# Side-chain swaps in a nanobody against a phage portal protein

The target is a phage portal protein, or possibly one domain of it, from an Oscillospiraceae bacterium.

Target sequence: MADENVTYAGNLSAFFAQNAQPIETVKVAVSKRFIDPTTGKPAEWELKAIPADKNGKLRNKNLKPVPVEGKHGVYTMQLDTAKYFSEMIAATVAFPNLSDAELQNSYGVMGEEALLGKMLLPGEYDNLLAAVQSVNGYDEDAEKQADEVQQVKN

Starting nanobody, numbered sequentially along the chain: QVQLQESGGGLVQPGGSLRLSCAASGLLVRFATVSWYRQAPGKERELVATTRGSSGSTQYADSVKGRFTISRDNAKNTVSLQMNSLKPEDTAVYYCNLRRVLLGRGNDYWGQGTQVTVSS

The two are predicted to dock like this:
């Protein structure tokens, strides 16, 4: 009876937190300017996907009310896309520690987003953003949107 | 600055093989969609093969499937096209295209092309 009642907790077993595969960090060489002294090669940044609820909170806190023209007291919400993505980058980077005070001071800034803006050339920032989008699972939707734009321009 | 440089083209006999390479600088191929296109004289540019994003999914034109293989080397930041069982109709200039979408805006980058000639 007890053995026959060992049932399909296994139908859910793959989804329990202790049985799920851990979210792995992704290593990316973002810039040639930061050399790992032990290897002599560009230092790798470590990226880790953020949970969906954390991403939702980041998006929501960067929505701004914008008045609807011609309608008194009516507002719509617009995403501050640049601010949202800068916060998503900061949340996704596990290494280097962008919140380290000595690191920020060496660039004369306070804050993780300000640090990224001082550390990275524009192309390096774009490379990091592309990696962050991919790590968080956005690259498929971005490719579909780009394909639609490509068709219009052709 | 994003730059793409194709290499590996040349003259080859029918049934032969060539390996094209596209080296990228200023942009990581790992997080982009990379495609090979070709254009024969007097013809429209046509898609040959695609490898998409970090998923690594691939697509091929019907005319080359089974003969051509697209591959990505993230450590070298290159994409390659292995072309086997080449035919005269494969003669064309082959172009590397890299597409990356950031913040909903797509950007395309093109190499200058490399000539492949298959002569009987």
């Amino acid at each position: 009876m007890a053995d026959e009642n060992v049932t399909y907790a296994g139908n859910l077993s793959a989804f329990f937190a202790q049985n799920a595969q851990p979210i792995e960090t992704v290593k990316v060489a973002v810039s040639k300017r930061f050399i790992d002294p032990t290897t002599g090669k560009p230092a790798e940044w470590e990226l880790k996907a953020i949970p969906a609820d954390k991403n939702g909170k980041l998006r929501n806190k960067n929505l701004k009310p914008v008045p609807v023209e011609g309608k008194h007291g009516v507002y719509t919400m617009q995403l501050d896309t640049a601010k949202y993505f800068s916060e998503m980058i900061a949340a996704t980077v596990a290494f280097p520690n962008l919140s380290d005070a000595e690191l920020q001071n060496s660039y004369g800034v306070m804050g993780e987003e300000a640090l990224l803006g001082k550390m990275l050339l524009p192309g390096e920032y774009d490379n990091l953003l592309a990696a962050v989008q991919s790590v968080n699972g956005y690259d498929e939707d971005a490719e579909k949107q780009a394909d639609e734009v490509q068709q219009v321009k052709n | 600055q994003v730059q793409l440089q194709e290499s590996g083209g040349g003259l080859v006999q029918p049934g032969g093989s060539l390996r094209l390479s596209c080296a990228a600088s200023g942009l990581l191929v790992r997080f982009a969609t990379v495609s090979w296109y070709r254009q024969a004289p007097g013809k429209e540019r046509e898609l040959v093969a695609t490898t998409r994003g970090s998923s690594g999914s691939t697509q091929y034109a019907d005319s080359v499937k089974g003969r051509f293989t697209i591959s990505r080397d993230n450590a070298k930041n290159t994409v390659s096209l292995q072309m086997n069982s080449l035919k005269p109709e494969d003669t064309a200039v082959y172009y590397c295209n890299l597409r990356r979408v950031l913040l909903g805006r797509g950007n395309d980058y093109w190499g200058q092309g490399t000539q492949v000639t298959v002569s009987s």

Every structure and outcome here is a computed prediction, with no laboratory measurement behind it.

## Serine 54 to histidine, valine 101 to serine

The binder's Ser54 (CDR2) hydrogen-bonds to target Ser134 and Asp139. Its Val101 (CDR3) rests against target Ala142 and Ala146, with a backbone bond to Gln133. Is this variant predicted to out-bind the parent sequence, meaning the best design so far? No, it falls short.

The binder shifts, His54 touches Asp139 without bonding, and Ser101 loses both alanines. Either loss could matter.

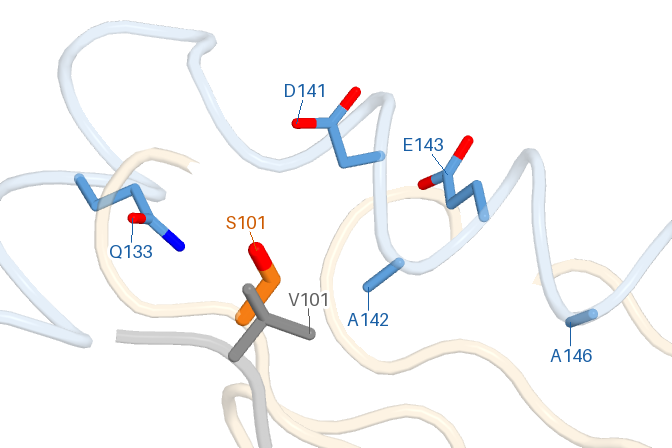
Valine 101 to serine near target Gln133, Ala142 and Ala146, with the old side chain gray, the new one orange and target residues blue. Only one of the repeated predictions is pictured each time, with dashes for its possible hydrogen bonds; the text follows the consensus of the predictions, so the two can differ.

## Glycine 26 to tyrosine, arginine 100 to glutamate

Binder Gly26 (CDR1) grazes target Asn127, while Arg100 (CDR3) hydrogen-bonds to it and lies against Ala130. What is the predicted consequence for binding? A large reduction.

No reliable pose emerges. Glutamate may be repelled by the target's nearby Asp126, though the tyrosine could also contribute.

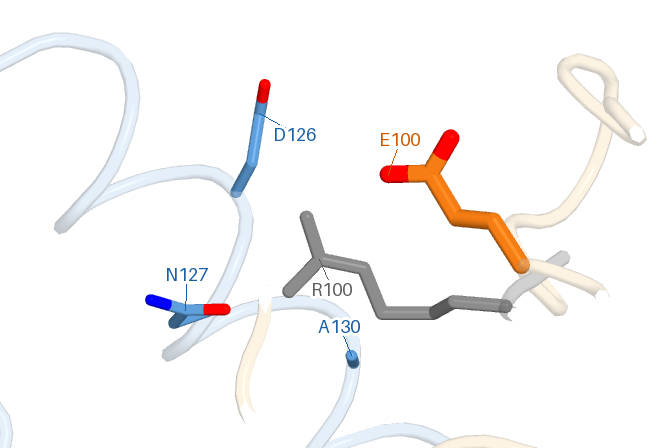
Arginine 100 to glutamate, with target Asp126, Asn127 and Ala130.

## Arginine 52 to leucine, leucine 102 to phenylalanine

Binder Arg52 (CDR2) only brushes target Glu143. Leu102 (CDR3) sits against the target's helical Asp126, Leu129 and Ala130. Should we expect affinity to rise or fall? It is expected to fall sharply.

The binder's placement becomes uncertain. A rigid ring may fit the helix less well than leucine does.

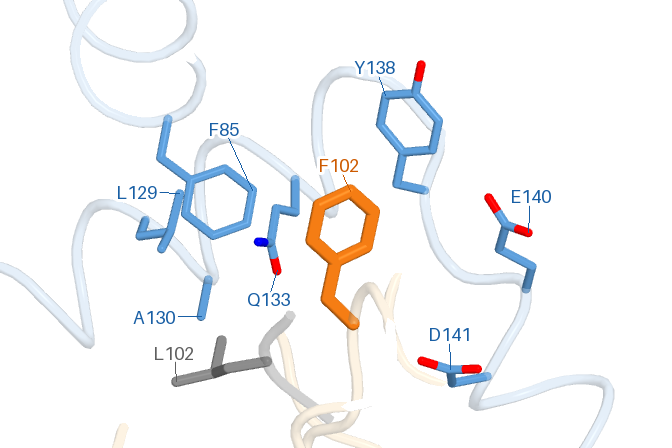
Leucine 102 to phenylalanine, with target Leu129, Ala130 and Gln133.

## Leucine 27 to asparagine, aspartate 108 to lysine

Binder Leu27 (CDR1) and Asp108 (CDR3) make only glancing contact with target Asn127 and Gln150, respectively. Would dropping this variant mean missing a better binder? No, predicted binding declines steeply.

There is no dependable pose, and such faint starting contacts do not explain why.

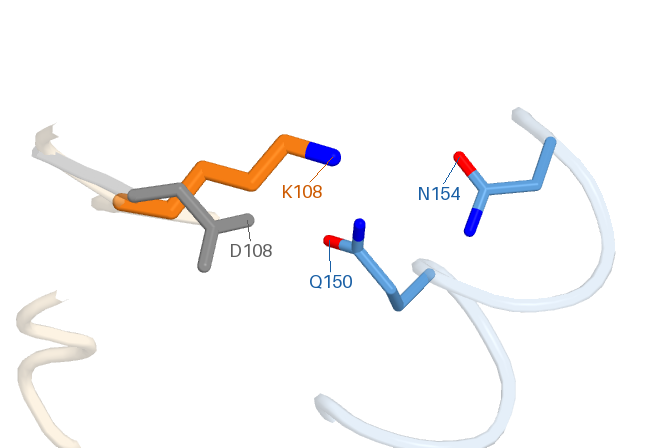
Aspartate 108 to lysine, overlaid on the parent's pose, with target Gln150 and Asn154.

## Arginine 30 to isoleucine, threonine 33 to arginine

In CDR1, Arg30 hydrogen-bonds to the backbone of target Lys27, on a strand, and Thr33 bonds to target Glu143. Does the modelled binder become less sticky? Yes, much less.

It finds no convincing pose. Isoleucine's side chain cannot donate a hydrogen bond, which may be part of the cost.

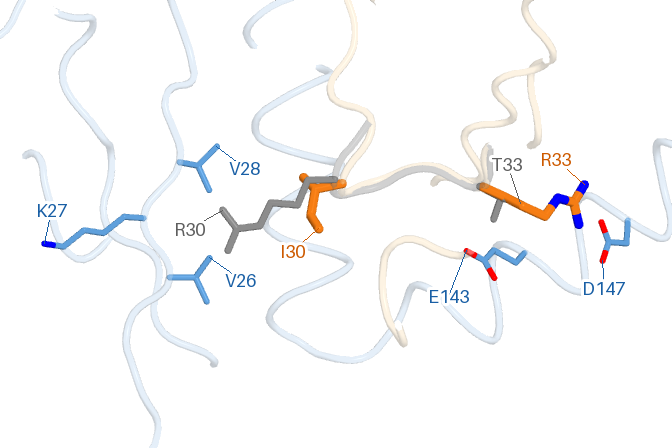
Arginine 30 to isoleucine and threonine 33 to arginine, overlaid on the parent's pose, with target Lys27 and Glu143.

## Leucine 28 to tyrosine, leucine 103 to valine

Binder Leu28 (CDR1) leans on target Asn127. Leu103 (CDR3) nestles among the target's helical Thr81, Phe85 and Leu129, its backbone bonded to Gln133. Can this variant beat the parent sequence in predicted binding? No, it falls far short.

No trustworthy pose results. Valine may be too short for this largely hydrophobic patch, or tyrosine unsuitable at 28.

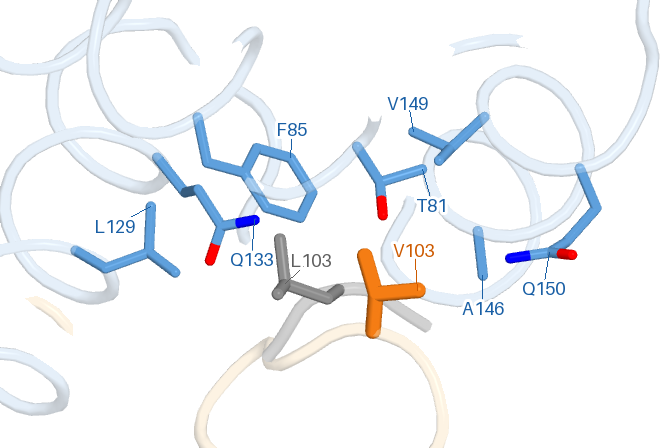
Leucine 103 to valine, with target Thr81, Phe85 and Leu129.

## Arginine 99 to tryptophan, aspartate 108 to tyrosine

Binder Arg99 (CDR3) hydrogen-bonds to target Gln150 and the Ala146 backbone, while Asp108 grazes Gln150. What happens to computed binding? It is reduced.

In a shifted pose, Trp99 touches Ala146 and bonds to Asp147, and Tyr108 meets Asp147 and Gln151. These contacts apparently do not replace what arginine offers this acidic stretch.

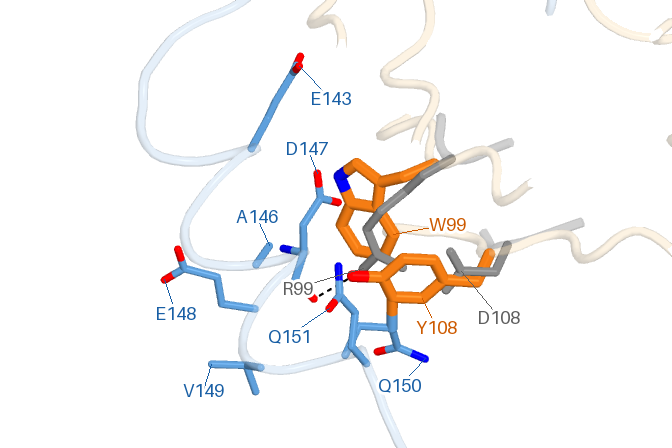
Arginine 99 to tryptophan and aspartate 108 to tyrosine, with target Ala146, Asp147, Gln150 and Gln151.

## Leucine 27 to alanine, valine 101 to methionine

Binder Leu27 skims target Asn127, and Val101 touches Ala142 and Ala146 while its backbone bonds to Gln133. Are these swaps expected to enhance or reduce affinity? To enhance it, so both enter the parent sequence.

Ala27 still skims Asn127. The pose shifts, and Met101 lies against Gln133 in place of valine's contacts, perhaps helped by its long, flexible chain. Binder Ser54 adds bonds to target Ser134, and Phe31 gains target Val26, although Phe31 and Leu102 lose Ala130. The credit cannot be divided between the swaps.

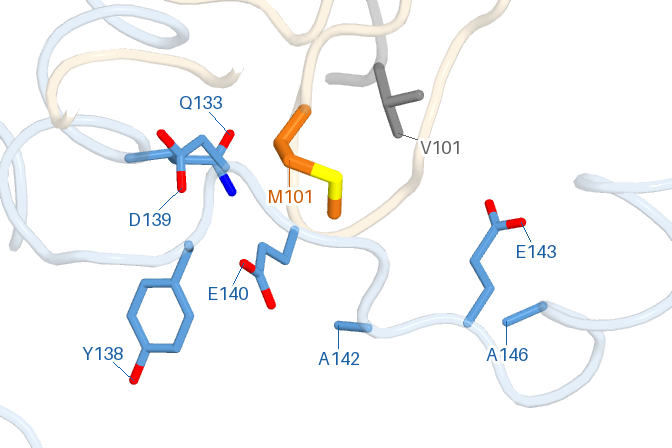
Valine 101 to methionine, with target Gln133, Ala142 and Ala146.

## Glycine 26 to leucine, threonine 33 to lysine

Binder Gly26 grazes target Asn127, and Thr33 now just brushes Asp139. Would setting this variant aside cost us a better binder? No, predicted binding is about the same, and the parent sequence stays.

As the binder shifts, Lys33 forms a salt bridge with target Asp141, and the Leu26 and Leu28 backbones bond to Asn127. Ser54 loses bonds to Ser134, so gains and losses may cancel.

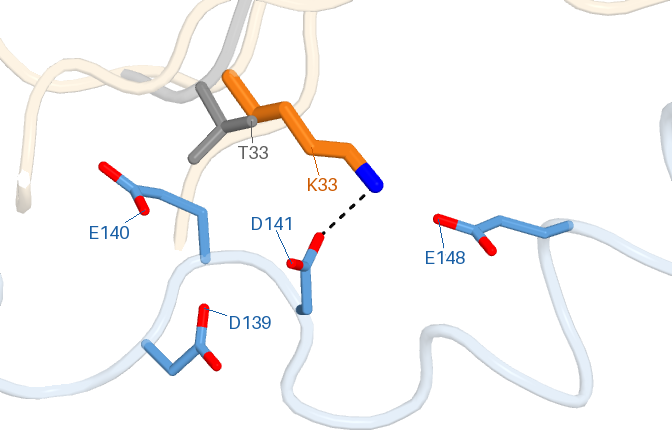
Threonine 33 to lysine, with target Asp139, Glu140 and Asp141.

## Glycine 26 to threonine, leucine 103 to isoleucine

Binder Gly26 hardly meets target Asn127, whereas Leu103 contacts Thr81, Phe85 and Leu129. Is the binder predicted to lose stickiness? Yes, a great deal.

No pose is credible. Isoleucine, like valine, branches next to the backbone, a shape that may not suit position 103. Thr26 is also a suspect.

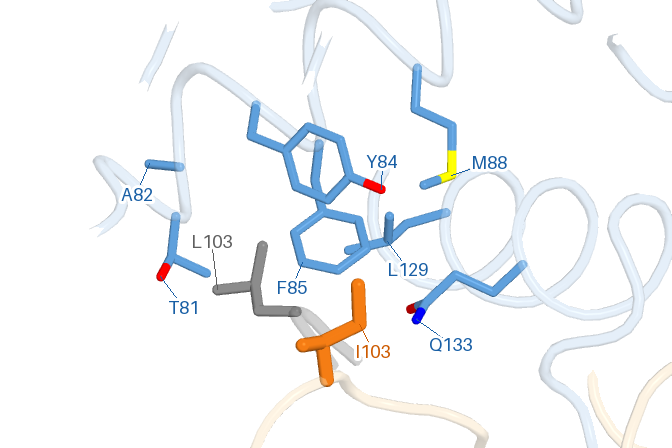
Leucine 103 to isoleucine, overlaid on the parent's pose, with target Thr81, Phe85 and Leu129.

## Methionine 101 to leucine, glycine 106 to aspartate

Binder Met101 rests on target Gln133, and Gly106 (CDR3) has no lasting target contact. Is this variant expected to out-bind the parent sequence? No, it trails.

Leu101 meets target Tyr138 instead, Asp106 gains no stable partner, and Leu103 loses its backbone bond to Gln133. The weaker hold on Gln133 is a plausible cause.

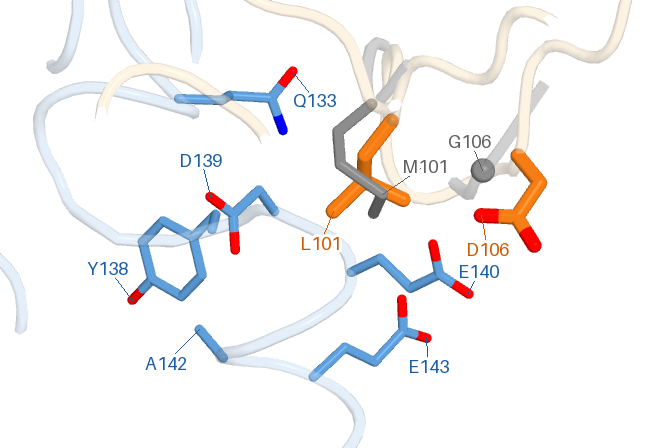
Methionine 101 to leucine and glycine 106 to aspartate, with target Gln133 and Tyr138.

## Serine 54 to arginine, arginine 100 to tyrosine

Binder Ser54 hydrogen-bonds to target Ser134 and Asp139, and Arg100 engages Asn127 and Ala130. How does modelled binding respond? It is greatly reduced.

The pose moves. Tyr100 keeps arginine's contacts, though not its charge, while Arg54 trades serine's bonds for contact with target Val135. Position 54 may need a small side chain.

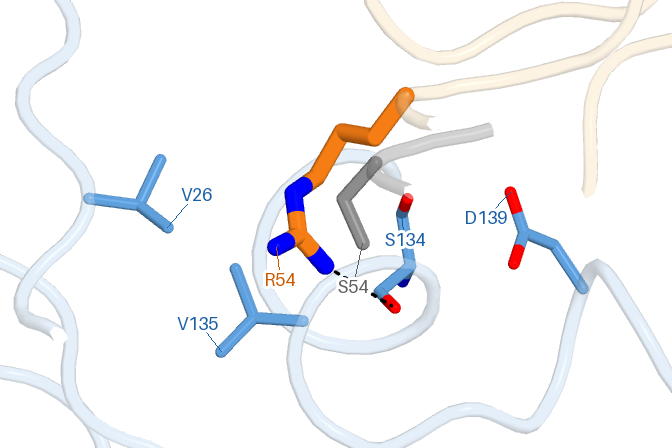
Serine 54 to arginine, with target Ser134, Val135 and Asp139.

## Leucine 103 to phenylalanine, asparagine 107 to histidine

Binder Leu103 sits among target Thr81, Phe85 and Leu129, while Asn107 (CDR3) has no consistent partner. Is affinity expected to go up or down? Up, and both swaps join the parent sequence.

In a shifted pose, Phe103 keeps those contacts and the backbone bond to Gln133, and also reaches target Tyr125. The ring probably fills this partly aromatic patch better. His107 makes no stable contact, but an indirect contribution remains possible.

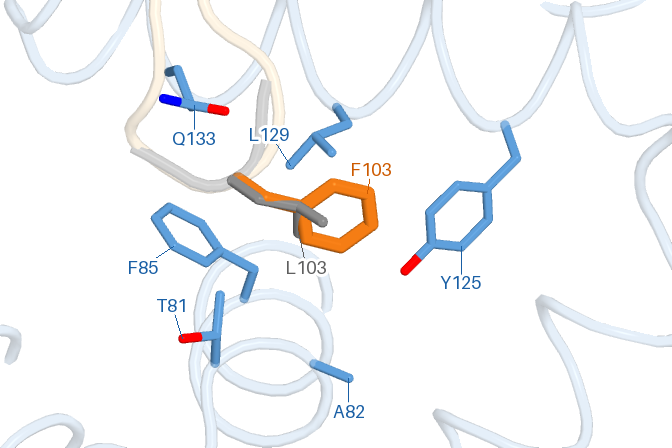
Leucine 103 to phenylalanine, with target Thr81, Phe85, Tyr125 and Leu129.

## Leucine 28 to methionine, arginine 30 to tryptophan

Binder Leu28 touches target Asn127, and Arg30 bonds to the Lys27 backbone. If we discard this variant, do we miss a better binder? No, predicted binding declines.

Met28 adds target Val28, and Trp30 lies against Val26 and Lys27 without the hydrogen bond. Extra packing seems a poor exchange for that bond.

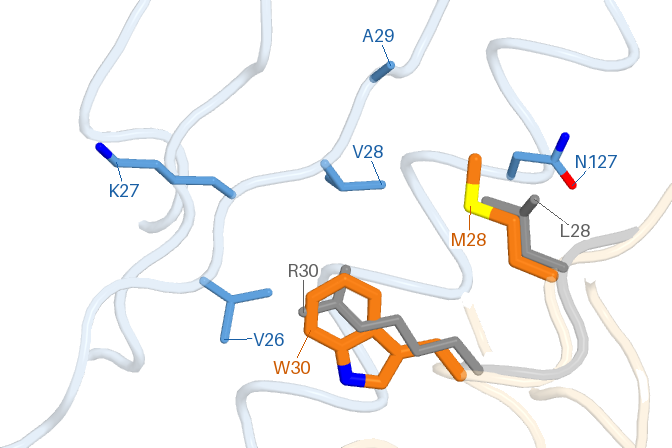
Leucine 28 to methionine and arginine 30 to tryptophan, with target Val26, Lys27, Val28 and Asn127.

## Arginine 30 to serine, leucine 102 to phenylalanine

Binder Arg30 holds the target's Lys27 backbone, and Leu102 contacts Asp126 and Leu129. Does the binder become less sticky in the prediction? Yes, far less.

The binder shifts, and Ser30 merely grazes target Ser134. Phe102 adds Ala130, but its neighbor Phe103 loses Thr81. The missing strand bond, crowding within CDR3, or both could be responsible.

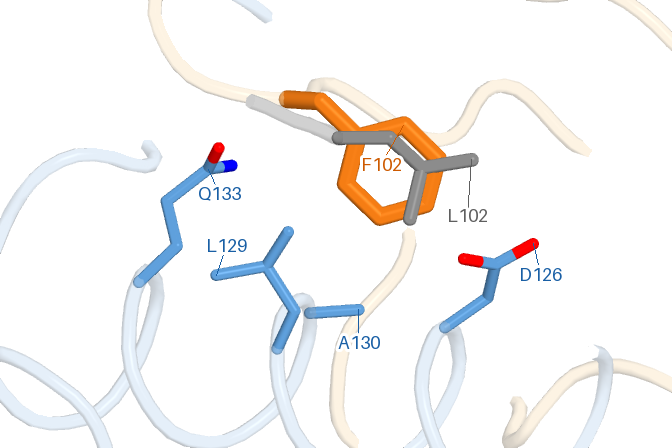
Leucine 102 to phenylalanine, with target Asp126, Leu129 and Ala130.

## Threonine 33 to serine, leucine 102 to tryptophan

Binder Thr33 brushes target Asp139, and Leu102 lies against Asp126 and Leu129. Can this variant surpass the parent sequence in computed binding? No, it falls short.

The pose changes, with Ser33 bonding to target Glu140 and Trp102 to Asp126. Leucine's packing is gone, Arg100 leaves Ala130, and the backbone bonding to Gln133 passes from Phe103 to Met101 and Gly104. A large ring at 102 may displace the loop.

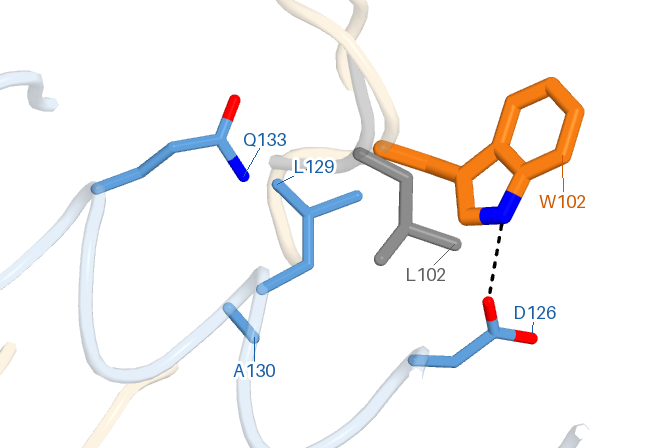
Leucine 102 to tryptophan, with target Asp126, Leu129 and Gln133.

## Leucine 28 to tyrosine, methionine 101 to asparagine

Binder Leu28 rests on target Asn127, and Met101 on Gln133. What is the predicted effect on binding? A large reduction.

In a shifted pose, Tyr28 adds target Val28 and a bond to the Ala29 backbone, while Asn101 holds Gln133 only through its own backbone. Binder Phe31, Ser54 and Arg100 each lose a contact. The loss of methionine's packing, tyrosine's bulk, or both may unsettle the fit.

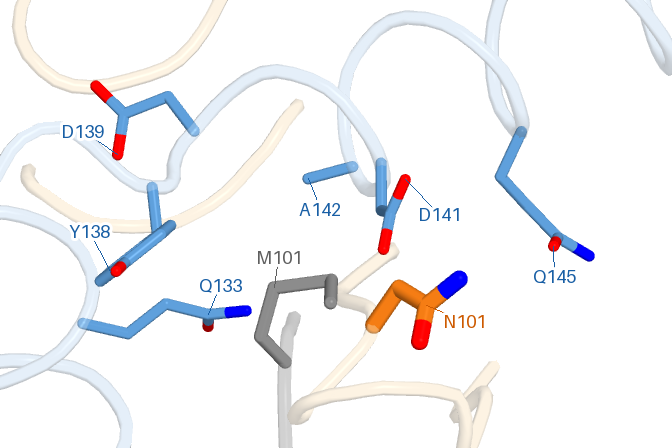
Methionine 101 to asparagine, with target Gln133, Tyr138 and Ala142.

## Alanine 27 to leucine, phenylalanine 103 to leucine

Binder Ala27 grazes target Asn127, while Phe103 contacts Thr81, Phe85, Tyr125 and Leu129. Are these swaps expected to enhance or reduce affinity? To reduce it.

Leu27 still only grazes Asn127, Leu103 loses Thr81 and Tyr125, and Ser54 loses its backbone bond to Ser134. This supports the ring's value at 103, although position 27 changes too.

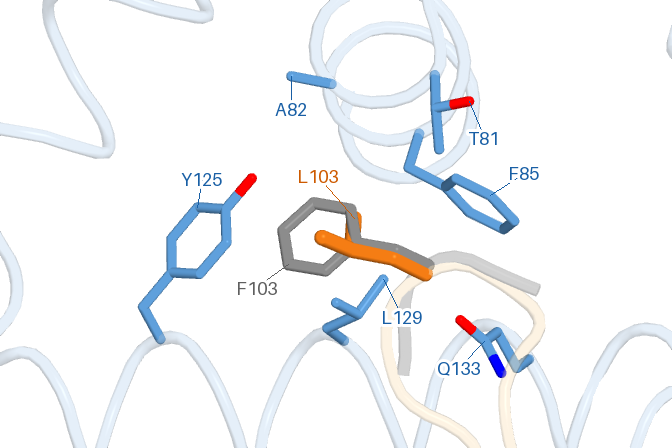
Phenylalanine 103 to leucine, with target Thr81, Phe85, Tyr125 and Leu129.

## What the predictions favor

The best design carries four swaps: leucine 27 to alanine, valine 101 to methionine, leucine 103 to phenylalanine and asparagine 107 to histidine. It is predicted to bind far better than the starting nanobody, with a confidently modelled interface.

Final sequence: QVQLQESGGGLVQPGGSLRLSCAASGALVRFATVSWYRQAPGKERELVATTRGSSGSTQYADSVKGRFTISRDNAKNTVSLQMNSLKPEDTAVYYCNLRRMLFGRGHDYWGQGTQVTVSS

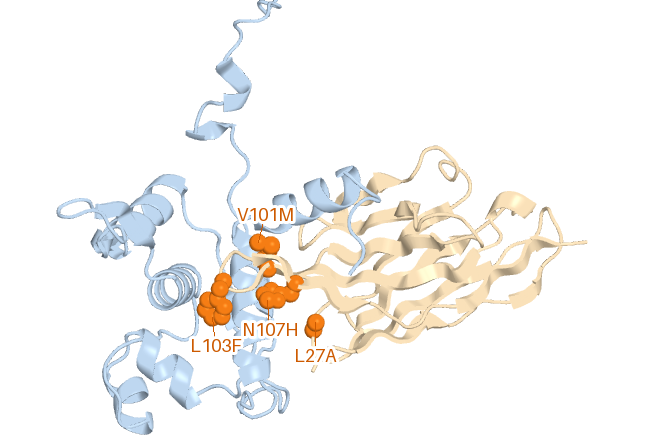
The final complex, with the target pale blue, the binder pale orange and side chains that differ from the start as orange spheres.

Because swaps come in pairs, each preference is an inference. CDR3 carries much of the interface, on the target's helices. The predictions favor an aromatic Phe103 against target Thr81, Phe85, Tyr125 and Leu129, with its backbone bonded to Gln133. Beside it they favor a flexible Met101 on Gln133, a compact Leu102 on Asp126 and Leu129, and a positively charged Arg100 bonded to Asn127.

Elsewhere in the binder, they favor a small, polar Ser54 at target Ser134, Leu28 against Asn127, and a long hydrogen-bond donor, Arg30, reaching the Lys27 backbone. Phe31, never varied, spans target Val26, Val28, Ala131 and Ser134. Ala27 and His107 have no clear contact role.

The predictions argue against valine or isoleucine at binder position 103, rings at 102, short polar residues at 101, bulk at 28 or 54, and replacing Arg30 or Arg100. New contacts deserve caution when they come at the expense of these established ones.